# Reading a nanobody's interface with Caldilineae acylphosphatase

The residue to look at first on this target is a phenylalanine in a loop, because side chains from across the binder gather on it. The target is an acylphosphatase from Caldilineae, and the sequence shown may be one domain of it. The binder is a nanobody.

Target sequence: MSQDATQSPGTSNDARLEARIYGRVQGVGFRYFVLEQAQTLRLTGTVRNVYFPRRMVEVVAEGPRPQLEQFLRALHRGPSMARVEQVDVQWSAARNEFSSFRIV

Starting binder: QVQLQESGGGLVQAGGSLRLSCAASAANLSIYTAGWYRQAPGKERAAAAAASPSGFTWAADSVKGRFTISRDNAKNTVYLQMNSLKPEDTAVYYCAAQRSSDPNKLYWGQGTQVTVSS

In silico complex, binder last:
Amino acid sequence: MSQDATQSPGTSNDARLEARIYGRVQGVGFRYFVLEQAQTLRLTGTVRNVYFPRRMVEVVAEGPRPQLEQFLRALHRGPSMARVEQVDVQWSAARNEFSSFRIV
Amino acid sequence: QVQLQESGGGLVQAGGSLRLSCAASAANLSIYTAGWYRQAPGKERAAAAAASPSGFTWAADSVKGRFTISRDNAKNTVYLQMNSLKPEDTAVYYCAAQRSSDPNKLYWGQGTQVTVSS
Repeated sequence: MSQDATQSPGTSNDARLEARIYGRVQGVGFRYFVLEQAQTLRLTGTVRNVYFPRRMVEVVAEGPRPQLEQFLRALHRGPSMARVEQVDVQWSAARNEFSSFRIV
Repeated sequence: QVQLQESGGGLVQAGGSLRLSCAASAANLSIYTAGWYRQAPGKERAAAAAASPSGFTWAADSVKGRFTISRDNAKNTVYLQMNSLKPEDTAVYYCAAQRSSDPNKLYWGQGTQVTVSS
């Protein structure tokens, strides 16, 4: 069961994780895997498929840095049918842009 | 349904710079991945740079550090800033756009010629 007690708007410790995930990552349940992980960790943000110029899954997530680091480890694993070949990551301060986590 | 119009191409000396613009109409580009492909004489069209709706950018290895893609959603426009141009950058540059909800439709502009003289 996800705990939302630590997720507060406007904390100065929140970070933003932007990830681009390449490999066999589309058509394998990757976006739903990401949504489940984000909900469990009480993160906000988005996940989407991108088809050009290279097929990838794009993730933007905000929340406490320790939860984002756990989330990033999950992105490197992916669901069982995926083959994650590369994860490009950019960290920044949270912008408090999202109220939930969504597939878009 | 989205319509794309490129501009800003032309002739430039090696080492010079150009900025390409791609103005979109009939749809809001902010929900599209938009980018640039290029086709040199006798070559296949290849992706040069792209920007996702979230602001992620990608550039081909051959242009990293020299080309920067950006977008201005208020002007419904995506830009390609090309610096340190080389003769091998000579190509027709095409704007392209696609949204995640429509994976079977990639929209193209008509292309703009960039020629880099040595």

That phenylalanine is the target's F52. In the starting model, the binder's T33 (CDR1), Y37 (framework), A50 (CDR2), and A96, Q98 and L106 (CDR3) all rested against it. Next to it, the target's P53 met the binder's A50 and W58, and the target's Y51 met Q98 and P103. Further along, CDR2 reached strand residues: S52 and S54 hydrogen-bonded to the target's E58, the binder's P53 lay on R48, and F56 covered a patch around R20, E58 and V60. In CDR3, the S100 side chain hydrogen-bonded to the backbone of N49.

Numbering simply runs along each chain and follows no antibody scheme. The structures are models, and whether each swap helped or hurt binding was likewise predicted by computation, never confirmed by measurement.

## CDR2 against E58 and R20

The first mutant paired S to L at position 54 in CDR2 with P to V at position 103 in CDR3. Its predicted affinity slipped below that of the starting design, which stayed the current lead. S54 had hydrogen-bonded to the target's E58, and P103 had rested on Y51. Neither new side chain could be placed reliably. Leucine is bulkier than serine and greasy beside an acid, which may have hurt, but the pair can't be separated.

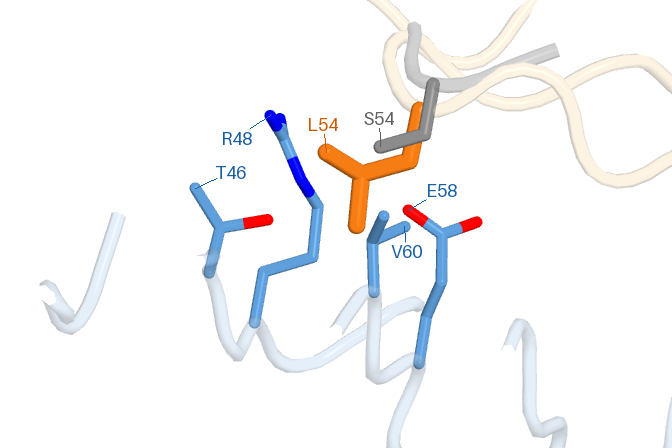
S to L at position 54, laid onto the earlier design's pose, with the old side chain in gray, the new one in orange and the target's R48, E58 and V60 among the residues in blue. Throughout, dashed lines are the polar contacts of just the one model drawn; the discussion ignores those that don't recur across predictions.

Next came F to N at position 56, alone in CDR2. This mutant was predicted to bind the target less avidly than the current lead, so F56 stayed. F56 had covered E18, A19, R20, E58 and V60 on the target. The model gave no trustworthy placement for N56. Asparagine is smaller and polar, so it probably couldn't replace that broad aromatic cover.

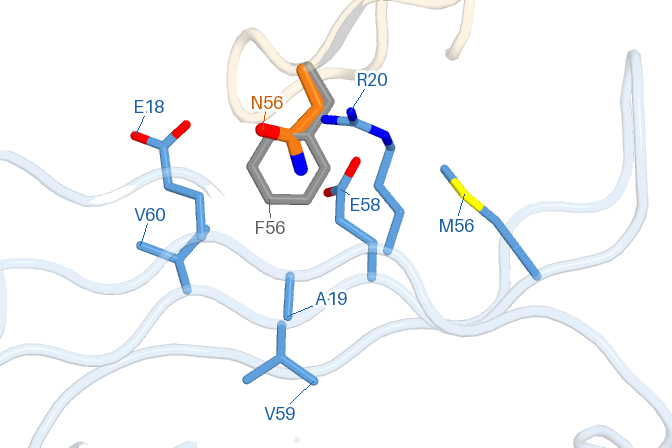
F to N at position 56, laid onto the earlier design's pose, with the target's E18, R20, E58 and V60 among the residues drawn.

Another mutant put arginine at two CDR2 positions, S to R at 52 and F to R at 56. Binding was the question, and the prediction was a loss relative to the current lead, which carried on unchanged. The old S52 had hydrogen-bonded to E58, while F56 had packed across the neighboring strands. Arginine's charge could in principle suit E58, but the pose was too uncertain to show that it did. Giving up the aromatic ring at 56 is a plausible cost, though the two swaps were never split.

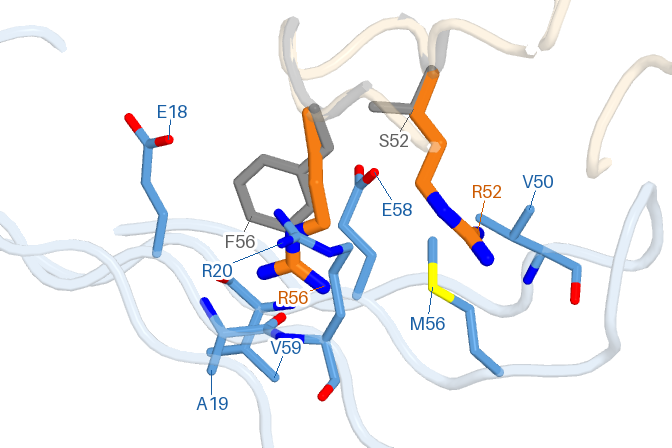
S to R at position 52 and F to R at position 56, laid onto the earlier design's pose, with the target's R20, V50, M56 and E58 among the residues drawn.

## Around F52 and the neighboring loop

This mutant combined T to Y at position 33 in CDR1, T to K at position 57 in CDR2 and Q to F at position 98 in CDR3. It was annotated as affinity-lowering, again a prediction, and was dropped. T33 and Q98 had both rested on F52, with Q98 also touching Y51, while T57 only grazed R20. None of the replacements had a dependable modelled contact. Lysine near R20 brings like charges together, which may have contributed, but extra aromatic surface near F52 was evidently not enough to rescue the set.

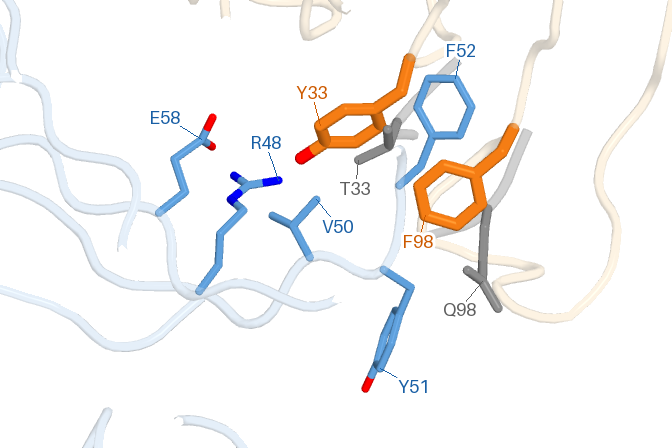
T to Y at position 33 and Q to F at position 98, with the target's Y51, F52 and E58 among the residues drawn.

Then F to R at position 56 and W to F at position 58, both in CDR2, were joined by A to Y at position 97 in CDR3. With all three introduced, the predicted affinity fell, and the current lead held its place. F56 had covered the R20 and E58 region, W58 had sat on the target's P53, and A97 had made only light contact with F52. The new contacts couldn't be resolved. Arginine at 56 again replaced a ring with a charge close to R20, a likely but unproven part of the loss.

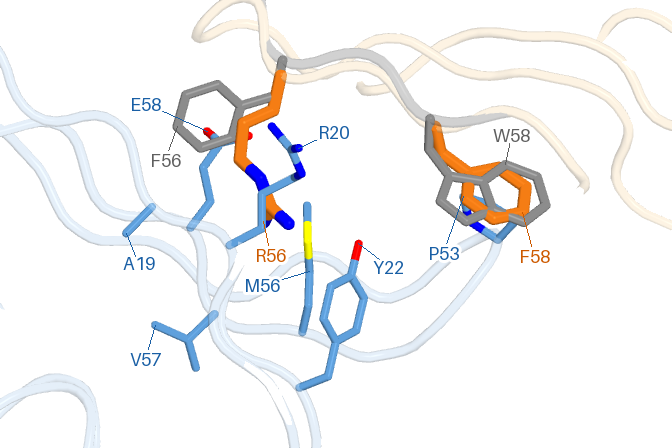
F to R at position 56 and W to F at position 58, laid onto the earlier design's pose, with the target's R20, P53 and E58 among the residues drawn.

In CDR3, A to Y at position 96 was made together with S to P at position 100. Where both were present, the binder's affinity was predicted to slip, so neither was kept. A96 had been a small contact on F52, and the S100 side chain had hydrogen-bonded to the N49 backbone. No reliable new contacts emerged. Proline's side chain can't form a hydrogen bond, which may explain some of the loss, but the larger residue at 96 could be equally to blame.

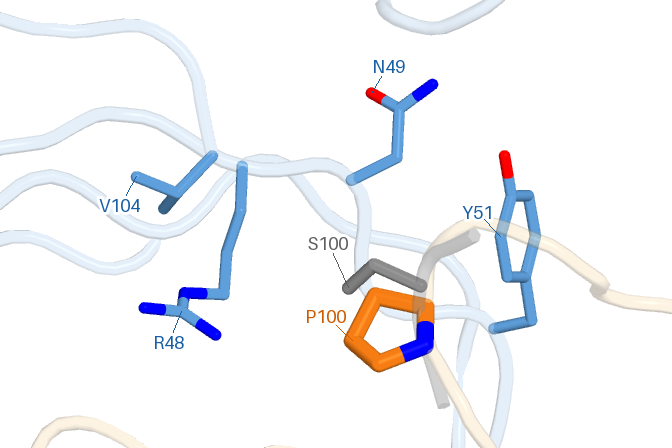
S to P at position 100, with the target's R48, N49, Y51 and V104 drawn.

S100 was swapped again, this time S to N, alongside L to F at position 106, also in CDR3. The model expected this mutant to bind less avidly than the current lead, and it was set aside. S100 had been bonded to the N49 backbone, and L106 had packed on F52. Asparagine can hydrogen-bond, so polarity alone doesn't account for the result. Its greater size may have been the trouble, unless the change at 106 was.

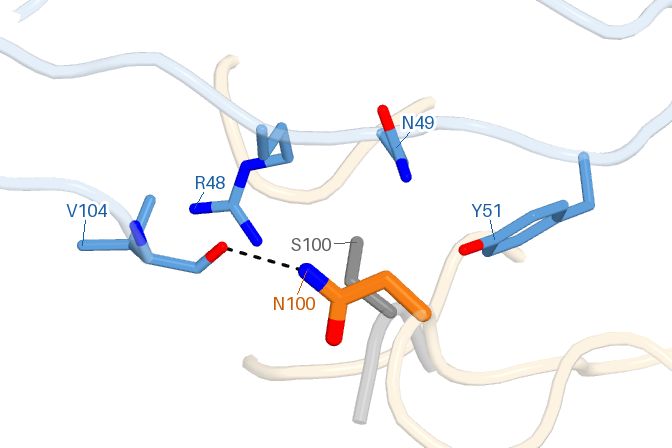
S to N at position 100, with the target's R48, N49, Y51 and V104 drawn.

S to Y at position 100 was then made on its own. The predicted result was a loss relative to the current lead, and serine stayed. Here nothing else had changed, so the loss belongs to this swap. Tyrosine keeps a hydroxyl, yet the model couldn't place it with any certainty against N49 and its neighbors. Its bulk is the likeliest problem.

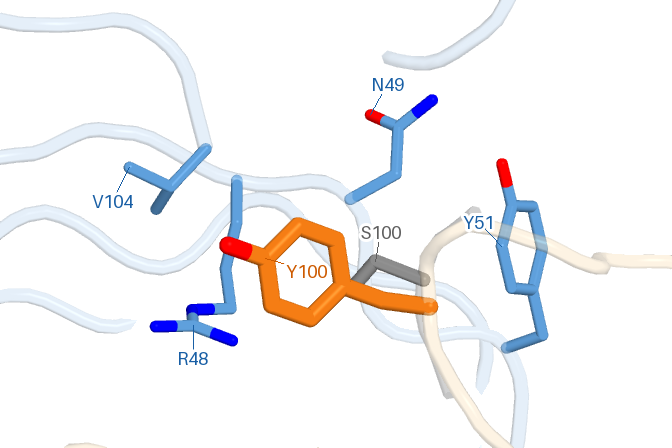
S to Y at position 100, laid onto the earlier design's pose, with the target's R48, N49, Y51 and V104 drawn.

Back in CDR1, G to S at position 35 was made alone. The variant was annotated as affinity-lowering by prediction, leaving the current lead as it was. G35 had made only slight contact with F52, and S35 had no firmly modelled contact. Serine is a small residue, but glycine has no side chain at all, so even this added bulk may have been unwelcome near F52.

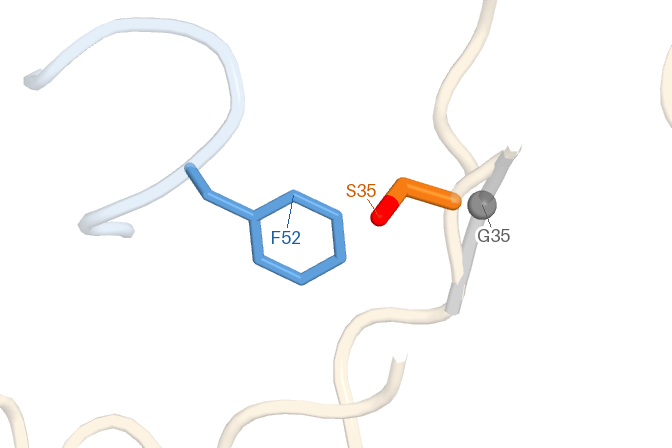
G to S at position 35, laid onto the earlier design's pose, with the target's F52 drawn.

## CDR2 again, from E58 to P53

At position 54 in CDR2, S to K was made by itself. With lysine introduced, the predicted affinity fell, and S54 was retained. This is a useful one, because a positive charge opposite the target's E58 looks attractive on paper. S54 had hydrogen-bonded to that acid, and no convincing contact could be modelled for K54. The long side chain was probably a poor fit, whatever its charge had to offer.

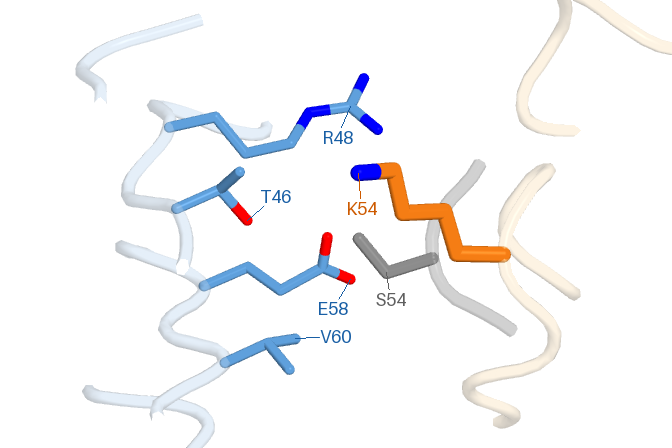
S to K at position 54, with the target's T46, R48, E58 and V60 drawn.

S to H at the same position, 54, was also made alone. Histidine here was predicted to lower affinity compared with the current lead, so serine stayed. The old hydrogen bond to E58 was again the contact at stake, and H54's own contacts remained unclear. Like leucine and lysine, histidine is larger than serine, which fits the idea that space is limited here.

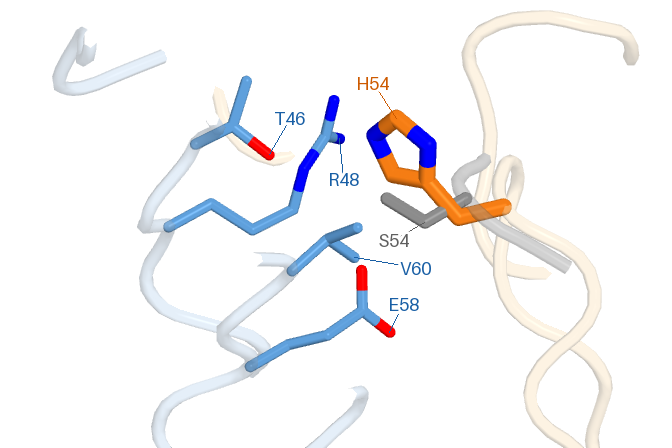
S to H at position 54, with the target's T46, R48, E58 and V60 drawn.

The next mutant joined I to L at position 31 in CDR1 with A to S at position 50 in CDR2. It was predicted to bind more avidly than the current lead and replaced it, so L31 and S50 were carried forward. Position 31 had no steady target contact before or after. A50 had rested on F52 and P53 of the target, while S50 kept only P53. The contacts therefore don't explain the gain, and neither swap can be credited alone.

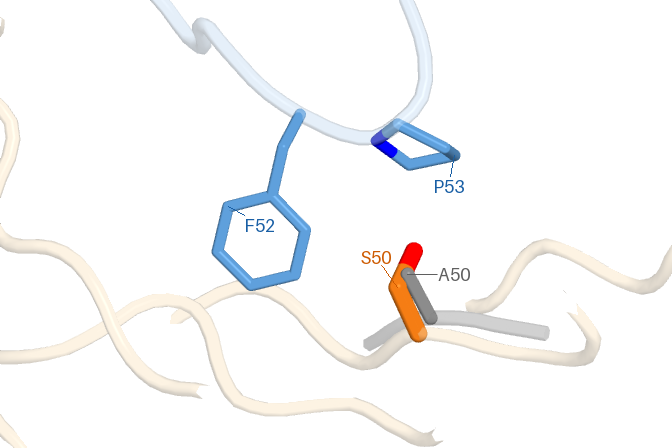
A to S at position 50, with the target's F52 and P53 drawn.

On that new lead, S to P at position 52 in CDR2 was made alone. The prediction was a large loss relative to the current lead, and S52 was kept. Serine had hydrogen-bonded to E58. Proline has no side-chain hydroxyl to do the same, and it is also more rigid, so this is a reasonable place to suspect lost polar contact. The variant's own pose was too uncertain to confirm it.

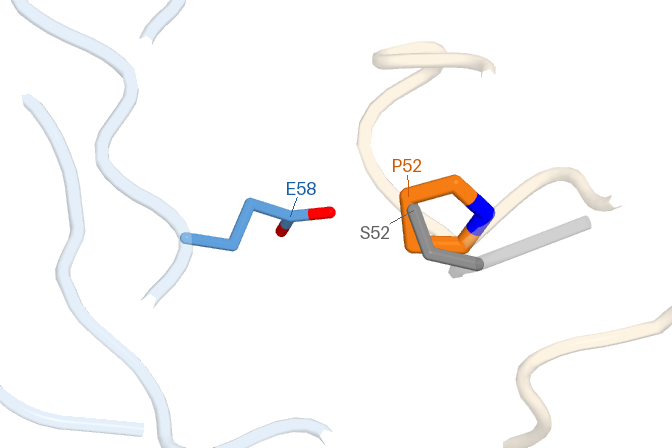
S to P at position 52, with the target's E58 drawn.

Three regions changed together in the next one: T to K at position 33 in CDR1, F to W at position 56 in CDR2 and P to F at position 103 in CDR3. The mutant was annotated as strongly affinity-lowering, by prediction, and discarded. T33 had met F52, F56 had covered the R20 and E58 patch, and P103 had touched Y51. No replacement contact was clear. Tryptophan is aromatic but larger than phenylalanine, so size may matter at 56, though any of the three could be responsible.

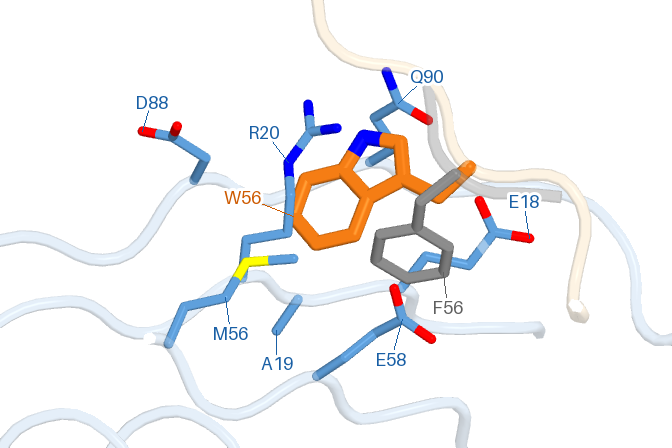
F to W at position 56, laid onto the earlier design's pose, with the target's E18, R20, M56 and E58 among the residues drawn.

Then S to T at position 52 and S to A at position 54, both in CDR2, were combined with K to H at position 105 in CDR3. With these introduced, the predicted affinity rose by a large margin, and all three joined the current lead. T52 kept the hydrogen bond to E58 and added packing on V50 and E58. A54 gave up its own hydrogen bond but still packed on E58, while position 105 had no steady contact either way. Elsewhere, S100's side chain moved its hydrogen bond from the N49 backbone to that of V104, S100's backbone gained one to Y51, and T57's backbone lost one to R20. Threonine's extra methyl plausibly helped, but the credit belongs to the set.

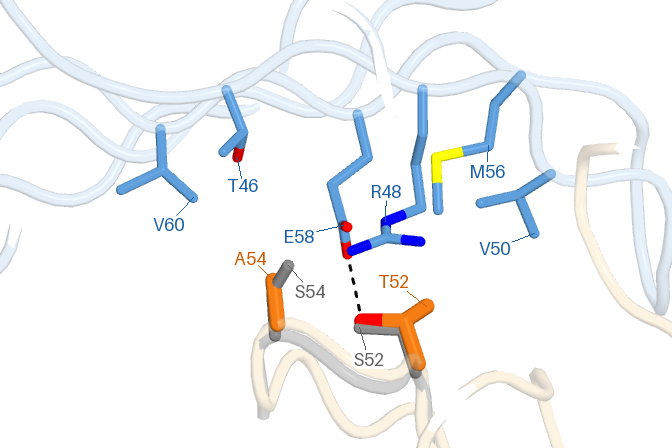
S to T at position 52 and S to A at position 54, with the target's V50, M56 and E58 among the residues drawn.

Still in CDR2, P to A at position 53 was paired with F to L at position 56. This pair was predicted to slip below the current lead and was left out. The binder's P53 had packed on R48, and A53 hardly reached it. F56 had covered E18, A19, R20 and E58, but L56 kept only E18 and E58. T57's backbone regained its bond to R20, while A54's contact with E58 and S100's side-chain bond to the V104 backbone disappeared. Smaller side chains at both positions probably left less surface in contact.

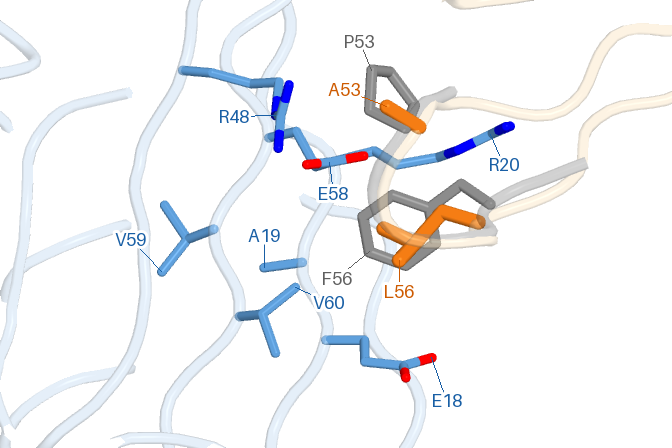
P to A at position 53 and F to L at position 56, with the target's E18, R20, R48 and E58 among the residues drawn.

## CDR3 beside F52 and V104

A to L at position 97 in CDR3 was made alone. It was expected to bind far less avidly than the current lead, and A97 remained. The alanine had only brushed F52; the leucine had no steady contact, and neighboring A96 lost its packing on F52 as well. The larger side chain may have disturbed the close approach of this stretch.

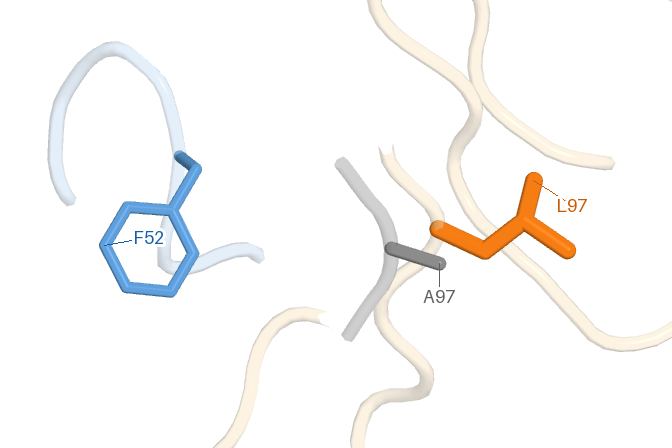
A to L at position 97, with the target's F52 drawn.

S to R at position 100 was also a single swap. Binding was predicted to suffer a large loss relative to the current lead, so S100 stayed. In the lead, its backbone bonded to Y51 and its side chain to the V104 backbone. Arginine's position couldn't be modelled with confidence. It is much larger than serine and brings a positive charge near the target's R48, either of which could have hurt.

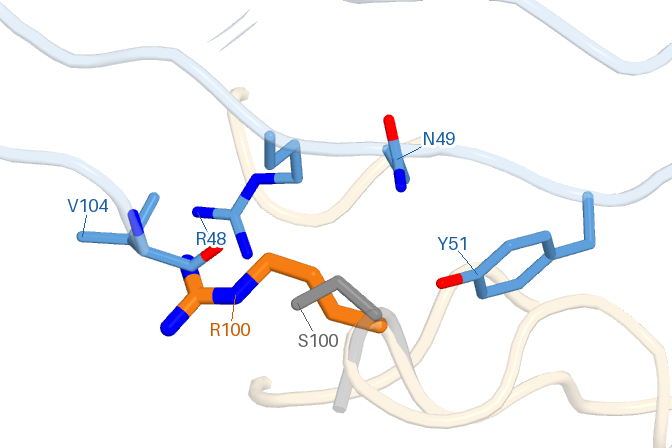
S to R at position 100, laid onto the earlier design's pose, with the target's R48, N49, Y51 and V104 drawn.

Next door, S to T at position 101 was made alone. The variant was annotated as affinity-enhancing, a predicted gain over the current lead, and T101 was carried forward. Neither residue had a steady contact with the target, so the interface offers no direct explanation. Because the swap was isolated, the predicted gain is its own, but the reason stays open.

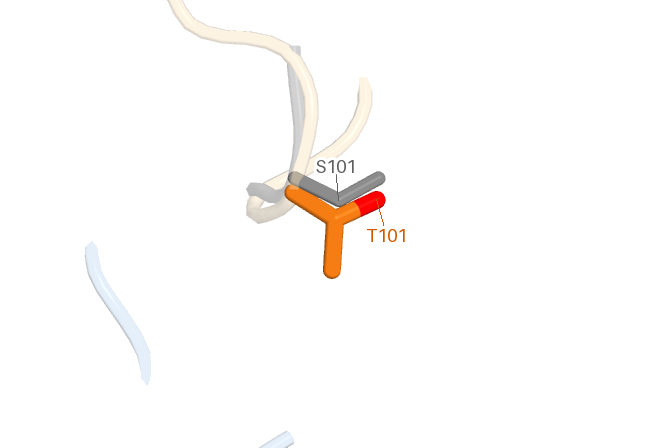
S to T at position 101, where no target residue is close enough to be drawn.

The T101 mutant is the overall best of the series, predicted to bind far better than the starting design. It carries L31, S50, T52, A54, T101 and H105.

Final binder: QVQLQESGGGLVQAGGSLRLSCAASAANLSLYTAGWYRQAPGKERAAAASATPAGFTWAADSVKGRFTISRDNAKNTVYLQMNSLKPEDTAVYYCAAQRSTDPNHLYWGQGTQVTVSS

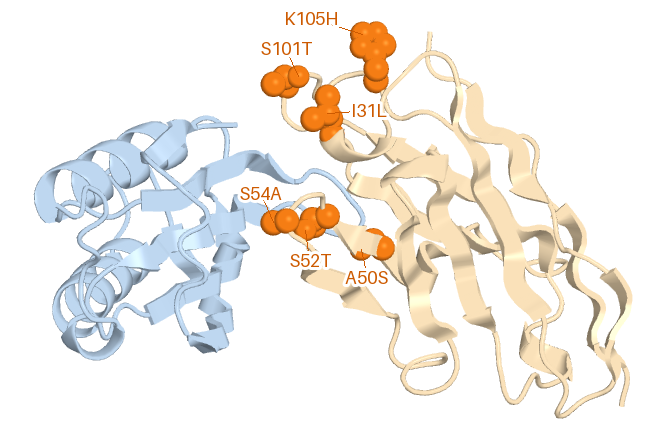
The whole final complex, with the target in pale blue, the binder in pale orange and the side chains that differ from the start as orange spheres.

## What this target wants from a binder

The predictions favor close, mostly compact contact around F52. In the final model, T33, Y37, A96, Q98 and L106 meet it, while A47, S50 and W58 sit on the target's P53 beside it. Added bulk did poorly at 35 and 97 when tested alone. Larger residues at 33, 96, 98 and 106 appeared only in losing combinations, so caution there is sensible but not proven.

Opposite E58, position 52 seems to want a small hydroxyl side chain. Threonine came in with the large predicted gain, while proline alone brought a large loss. Position 54 favors something small: lysine and histidine each lost alone, leucine lost in a pair, and alanine was part of the successful set. A positive charge aimed at E58 was not enough.

Position 56 is best left as phenylalanine, which in the final model packs on R20 and M56 of the target. Asparagine lost alone; arginine, tryptophan and leucine lost in company. Keeping the binder's P53 on R48 and P103 on Y51 is also the safer choice, although neither was tested in isolation.

Position 100 favors serine, small enough to fit and able to hydrogen-bond to Y51 and the V104 backbone. Tyrosine and arginine each lost alone, and proline and asparagine lost in pairs. Finally, leave room for swaps away from direct contact: T101 was predicted to help without touching the target, a reminder that a contact map doesn't explain everything.